# Stepwise substitutions in a minibinder against a Blautia protein

The target is a winged helix-turn-helix domain-containing protein from Blautia, possibly a single domain of it.

Target sequence: MDKTLLKEQEPMRIGELYIQSEQHKVLKRDQEVRLTNIEFRILYVLALHQGSILSKEQIYNFVWNGEYLRDDSNITSHIRRLRKKIEDDPSRPEYIQTVRGVGYRMNMVKKE

Starting binder sequence: SPEEAAELRRQIRELTRLARTYQIIIAYLQRRAAAAGGAERRAIKKRLNDAQYDYIYILYLIFRLEQRLAAQ

Co-folded model of the target and the binder:
């Protein structure tokens, strides 16, 4: 098994979020934001595909890999909780955008 | 170029095979975690979590290569 492509995952910086891929942690304005495992997986996959719309099914397949048997499979609820933790105003999100009828996208947040 | 497209397809096949291996590993670790308790369960869940992140990243790499192939 060739793991050389997996060894060096650099941190991702999106606006005020600093996503530590190797540590599975996120900082907002240098303060750690405690996320559940599911919340971080959703954040991670959206950040990796920043700018691209991922459908609920795509997020589901990336994040759960067939392991879902309970309310863990409710992506909308997890995104709501994630927004409450990382958005300044969850009702007007800057990071995780809903594209109605299509899915979700990590917005191209301008860095200052 | 035909040569470039062939190489991209080869890489996609290799990563797809790797993704399938990770699915097998993840399914195995899920079963072990369900049967374990205490410190053993926590250790298995850490390995499971790490494998799931690797799987997410492998799928992202495949996505990137498919985009490059489509741009040929």
């Amino acid at each position: 098994m060739d793991k050389t492509l997996l060894k060096e995952q650099e941190p991702m910086r999106i606006g005020e979020l600093y996503i530590q891929s190797e540590q599975h942690k996120v900082l907002k304005r240098d303060q750690e934001v405690r996320l559940t495992n599911i919340e971080f997986r959703i954040l991670y996959v959206l950040a990796l595909h920043q700018g691209s719309i991922l459908s609920k099914e795509q997020i589901y397949n990336f994040v759960w890999n067939g392991e879902y048997l309970r309310d863990d499979s409710n992506i909308t609820s997890h995104i709501r909780r994630l927004r409450k933790k990382i958005e300044d105003d969850p009702s007007r999100p800057e990071y995780i955008q809903t594209v109605r009828g299509v899915g979700y996208r990590m917005n191209m947040v301008k860095k200052e | 170029s035909p040569e470039e497209a062939a190489e991209l397809r080869r890489q996609i096949r290799e990563l797809t095979r790797l993704a399938r291996t990770y699915q097998i590993i993840i399914a195995y670790l899920q079963r072990r975690a369900a049967a374990a308790g205490g410190a053993e369960r926590r250790a298995i869940k850490k390995r499971l979590n790490d494998a799931q992140y690797d799987y997410i990243y492998i799928l992202y790499l495949i996505f990137r290569l498919e985009q490059r192939l489509a741009a040929q």

All structures and outcomes here come from computed predictions, and none reflects a measurement of binding.

## 1. N49M/I58Y

The starting binder is the first template, the design to be modified and compared against. On its second helix, N49 hydrogen-bonds to target R41 and I58 rests against target L6.

By the model, this candidate is far less likely to bind, and it is dropped. It has no reliable placement on the target. Methionine may forfeit a useful polar contact, or tyrosine may crowd L6, but the effects cannot be separated.

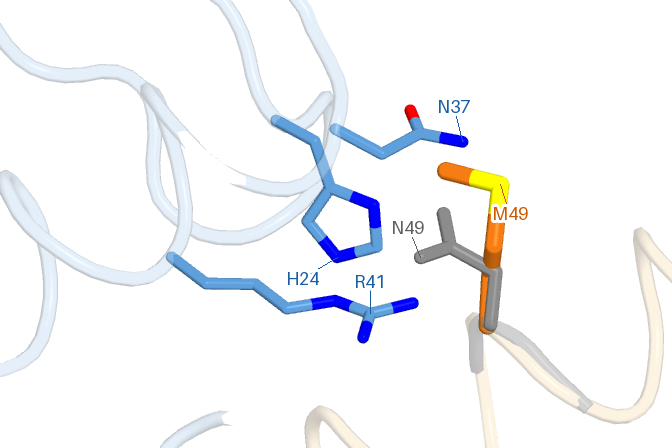
N49M near target H24, N37 and R41, with the candidate overlaid on the template's pose, the old side chain gray, the new one orange and target residues blue. Dashes in these pictures mark polar contacts in a single prediction; the text follows the consensus of the predictions, so the two can differ.

## 2. Y60F

Binder Y60, on the second helix, lies against target L48 and H49.

The predicted chance of binding hardly moves, so the template stays. F60 touches the same residues, suggesting that the tyrosine hydroxyl contributes little.

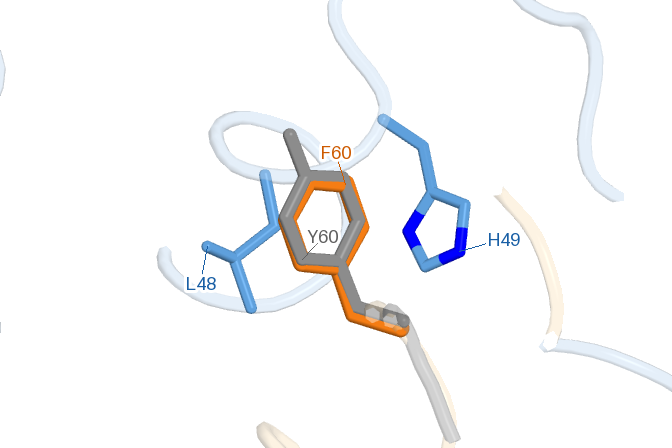
Y60F beside target L48 and H49.

## 3. L48E/Y57R/Y60S

On the second helix, binder L48 has no consistent partner, Y57 contacts target L6, Q9 and L48, and Y60 contacts target L48 and H49.

The model finds binding about as likely as before, and nothing is retained. R57 keeps the L6 contact and hydrogen-bonds to target S21 and Y44, while S60 hydrogen-bonds to H49. However, E48 sits near the similarly negative target E67, and binder Q52 loses its hydrogen bond to target R41. Gains and losses may cancel.

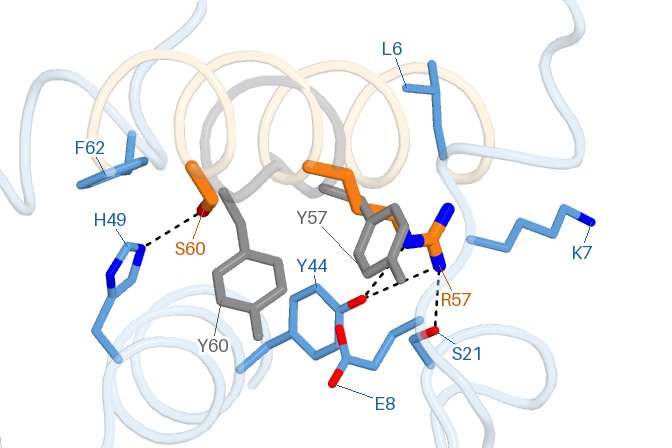
Y57R and Y60S, with target residues including L6, S21, Y44 and H49.

## 4. Y53V

Binder Y53, on the second helix, meets target H24 on a strand and the helical residues F40, R41 and Y44.

Valine makes the candidate more likely to bind, by the model, and it becomes the template. V53 reaches the same residues, and binder N49 gains hydrogen bonds to target H24 and N37. A compact hydrophobic side chain probably fits here better than a ring, letting nearby polar groups settle against the target.

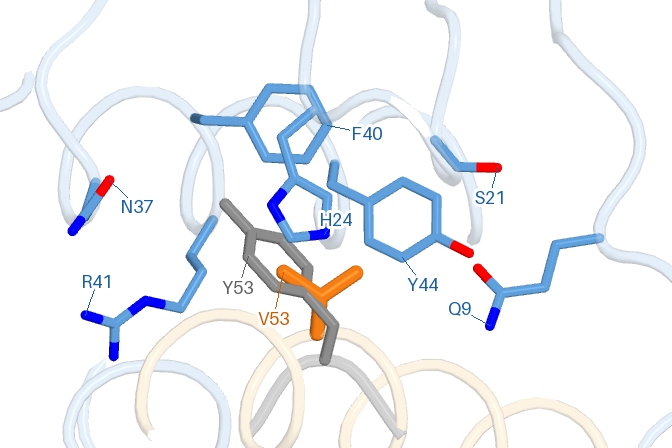
Y53V among target residues including H24, F40, R41 and Y44.

## 5. Q23K

Binder Q23, on the first helix, only grazes N65 in a target loop.

The model rates this candidate more likely to bind, and K23 is carried forward. Lysine adds a positive charge but touches N65 just as lightly, so the contacts do not explain the gain.

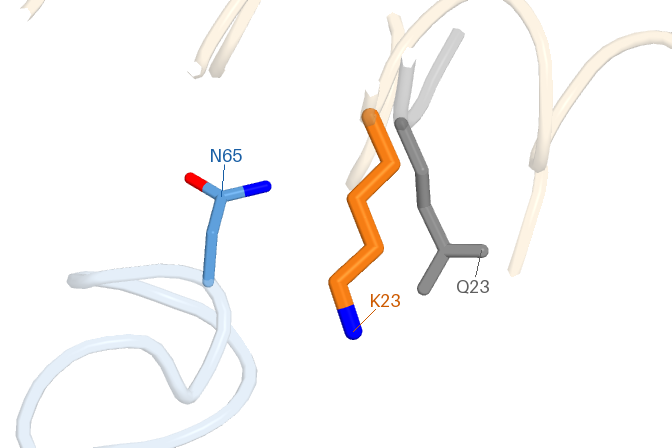
Q23K near target N65.

## 6. I56V

Binder I56, on the second helix, nestles against target R41, Y44, V45 and F62.

Predicted binding is essentially unchanged, and the template keeps isoleucine. Valine, one carbon shorter, retains R41, Y44 and V45 but no longer reaches F62, while binder Y57 loses contact with target E8. The remaining hydrophobic packing seems sufficient.

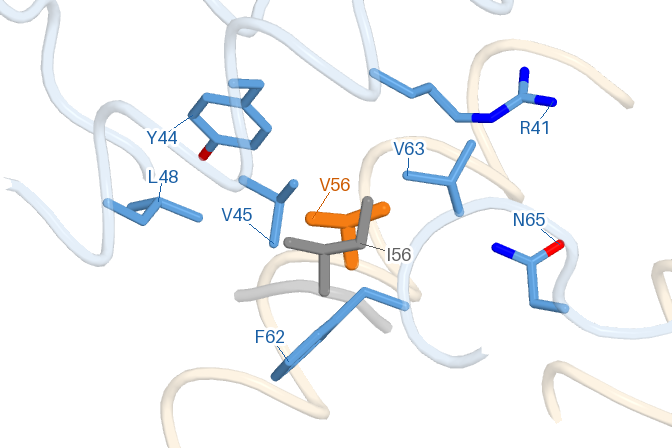
I56V with target residues including R41, Y44, V45 and F62.

## 7. E14F/Y60F

Binder E14, on the first helix, brushes target L5, while Y60 rests on target L48 and H49.

This pair is less likely to bind in the model and is discarded. F14 contacts target M1 and F60 keeps the old partners, but hydrogen bonds from binder D50 to target H24 and from binder Y57 to the target E8 backbone disappear. Since Y60F was neutral on an earlier template, suspicion falls on E14F, though it is not tested alone.

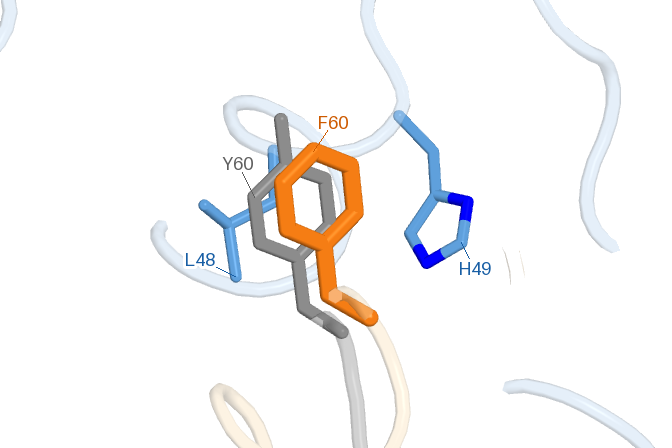
Y60F next to target L48 and H49.

## 8. L59A/Y60S/F63M

These substitutions lie toward the end of the binder's second helix. L59 touches target F62, Y60 touches target L48 and H49, and F63 also touches H49.

Together they make binding more likely, by the model, and all three enter the template. A59 still contacts F62, S60 keeps its partners and adds a hydrogen bond to H49, and M63 spans H49 and F62. Smaller or more flexible side chains may seat the helix more comfortably, although no single substitution can take the credit.

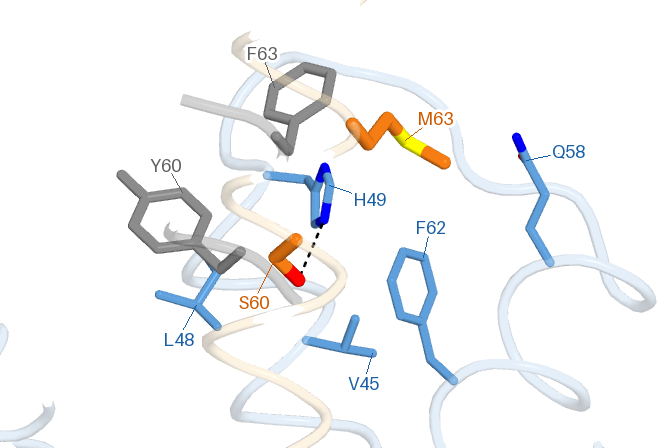
Y60S and F63M with target residues including L48, H49 and F62.

## 9. V53F/S60Y/M63R

In the template, V53 contacts target H24, F40 and Y44. Binder S60 touches target L48 and hydrogen-bonds to H49, and M63 lies against target H49 and F62.

The modelled likelihood of binding falls sharply, and the template stands. F53 adds a contact with target R41, Y60 keeps only L48, and R63 hydrogen-bonds to H49 but leaves F62. Binder N49 and D50 lose their hydrogen bonds to target N37 and H24, respectively. Renewed bulk at 53 is a plausible cause, though the other substitutions may contribute.

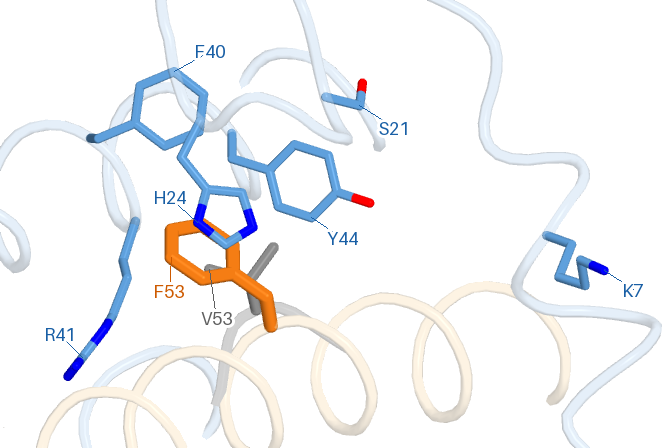
V53F among target residues including H24, F40, R41 and Y44.

## 10. I25L

Binder I25, on the first helix, leans on target M1.

The candidate is about as likely to bind as the template, by the model, and is not adopted. Leucine makes only a glancing contact with M1, which suggests that little depends on this packing at the target's N-terminus.

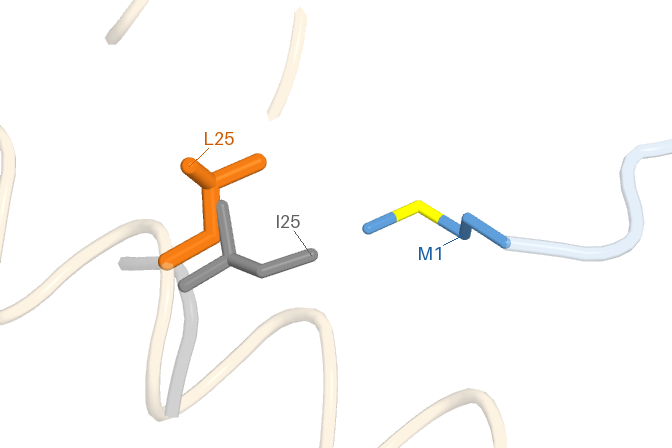
I25L beside target M1.

## 11. I26T/I56F

Binder I26, on the first helix, skims target N65, while I56 sits against target R41, Y44, V45 and V63.

The model judges this candidate much less likely to bind, so both substitutions are set aside. It has no dependable pose from which to read contacts. A phenyl ring may be too large for a site that accepts isoleucine or valine, but the polar threonine could also disturb the binder's own packing.

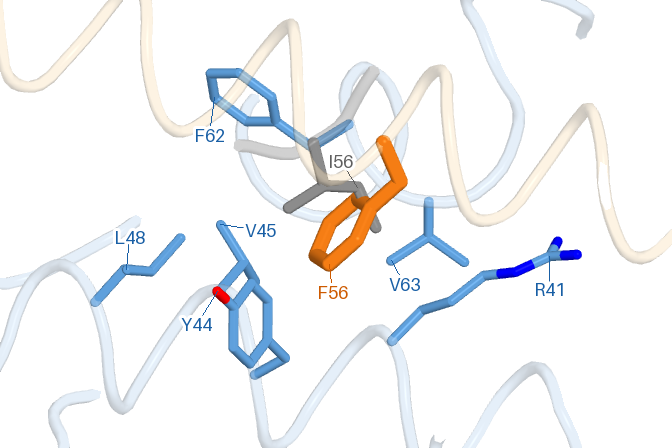
I56F with target residues including R41, Y44, V45 and V63.

## 12. I56V/R64K

Binder I56 contacts target R41, Y44, V45 and V63. Farther along the second helix, R64 makes only faint contact with target L48.

Binding becomes more likely in the model, and this candidate is the new template. V56 keeps all but V63, and binder V53 regains contact with R41. K64 hydrogen-bonds to the backbone of L48 and lies against target H49. Because I56V was neutral earlier, lysine's amine meeting a backbone carbonyl is an attractive explanation, but the template has since changed and the substitutions may cooperate.

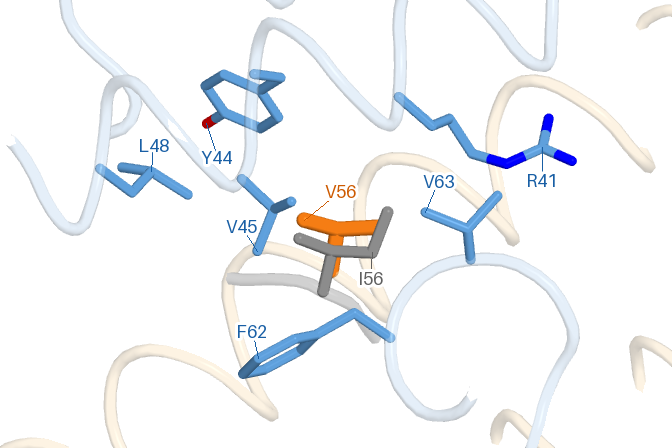
I56V among target residues including R41, Y44, V45 and V63.

## 13. V53Y

This substitution restores the starting residue at binder position 53, where valine touches target H24, F40, R41 and Y44.

By the model, the candidate is far less likely to bind, and valine stays. Y53 loses Y44, binder N49 loses target N37, and binder D50 loses its hydrogen bond to H24. As candidate 4 suggested, the ring probably keeps the neighboring polar residues from seating properly.

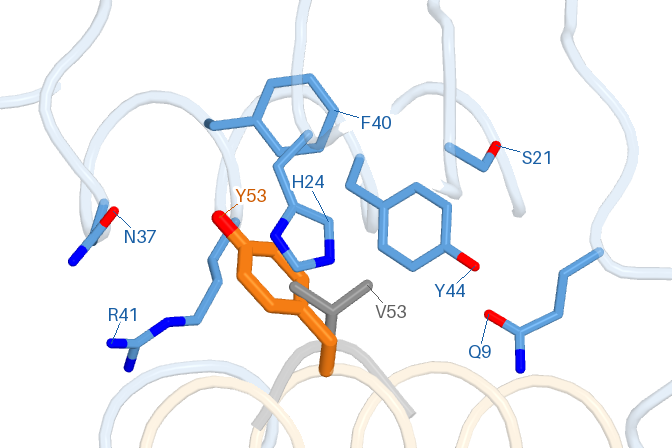
V53Y with target residues including H24, N37, F40, R41 and Y44.

## 14. Q30K

Binder Q30, on the first helix, has no lasting contact with the target.

The prediction is much the same, and the template keeps glutamine. K30 merely brushes target N65, probably too lightly to matter.

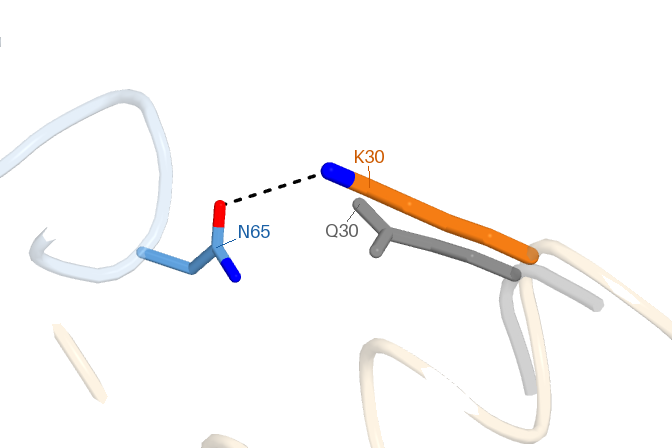
Q30K near target N65.

## 15. N49Y

Binder N49 rests against target H24 and N37 and hydrogen-bonds to the latter.

The model finds tyrosine about equally likely to support binding, so asparagine remains. Y49 gives up H24 but still touches and hydrogen-bonds to N37. This position apparently has room for a larger side chain, at least one that preserves the polar contact.

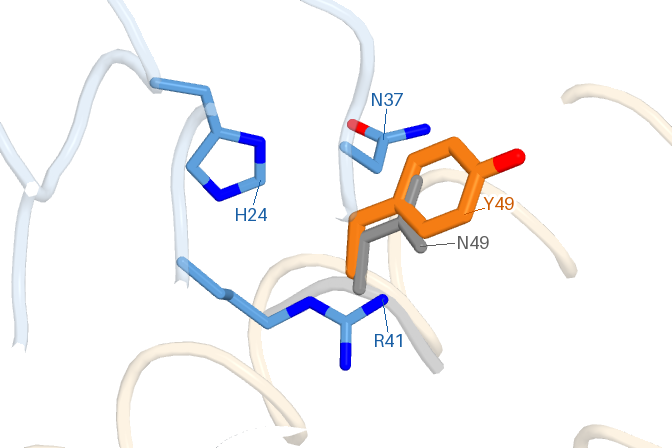
N49Y beside target H24, N37 and R41.

## 16. Q11R/Y55W/Q67K

Binder Q11, on the first helix, and Q67, on the second, have no regular target partners. Y55, also on the second, lightly touches target N61, F62 and N65.

The combination is less likely to bind, according to the model, and is not kept. R11 and K67 likewise find no partners, while W55 settles against N65. The larger ring or the added positive charge could be responsible, and the contacts do not say which.

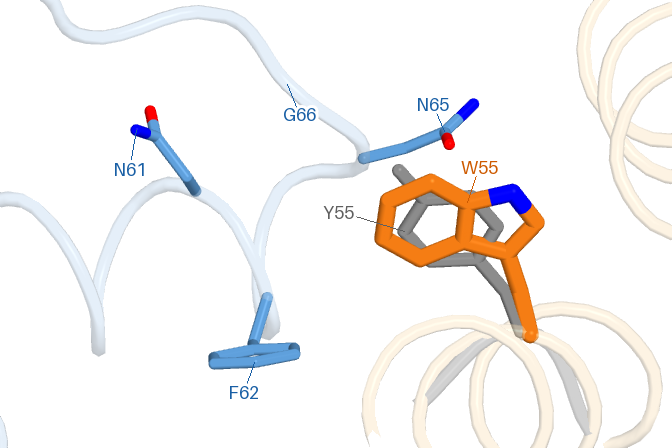
Y55W near target N61, F62, N65 and G66.

## 17. V53F

Binder V53, which sits against target H24, F40, R41 and Y44, is here replaced on its own by phenylalanine.

The model makes this candidate far less likely to bind, and the template holds. F53 loses R41, and binder D50 again loses its hydrogen bond to H24. Since phenylalanine and tyrosine both fare poorly, ring bulk is a likelier cause than the tyrosine hydroxyl.

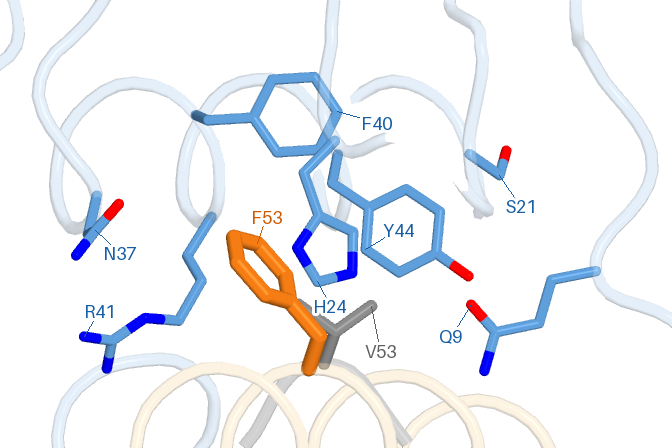
V53F with target residues including H24, F40, R41 and Y44.

## What the predictions favor

The best design is candidate 12, which carries Q23K/Y53V/I56V/L59A/Y60S/F63M/R64K. Its interface is confidently predicted, and by the model it is far more likely to bind than the starting design.

Final binder sequence: SPEEAAELRRQIRELTRLARTYKIIIAYLQRRAAAAGGAERRAIKKRLNDAQVDYVYIASLIMKLEQRLAAQ

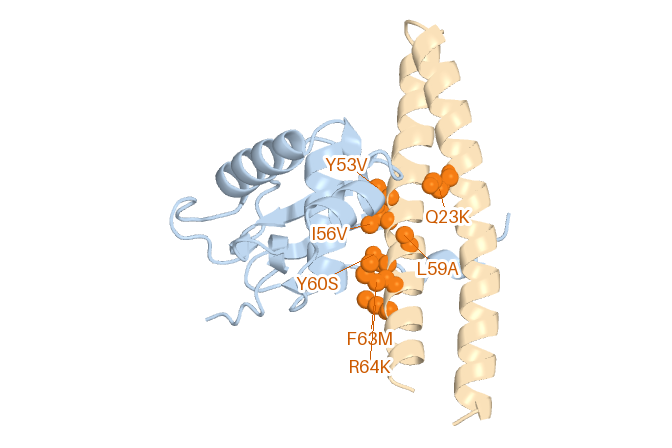
The final complex, with the target pale blue, the binder pale orange and side chains that differ from the start shown as orange spheres.

The binder's second helix carries most of the interface. The clearest predicted preference is for a small hydrophobic residue, valine, at binder position 53, facing target H24, F40, R41 and Y44. At 56, valine or isoleucine suits target R41, Y44 and V45. Around them, the favored design places hydrogen-bonding side chains: binder N49 to target N37, D50 to H24, Q52 to R41 and D54 to Q9. Tyrosine also serves at 49.

Binder Y57 and I58 cover target L6, with first-helix L15 and L18 against target L5 and M1. Near target L48, H49 and F62, the predictions favor small A59 and S60 with flexible M63 as a group, plus K64 reaching the L48 backbone. Binder K23 is also favored, without an evident structural reason.

Above all, the predictions argue against aromatic rings at binder position 53. Phenylalanine at 14 or 56, tryptophan at 55 and tyrosine at 58 also warrant caution, although each appears only alongside other substitutions.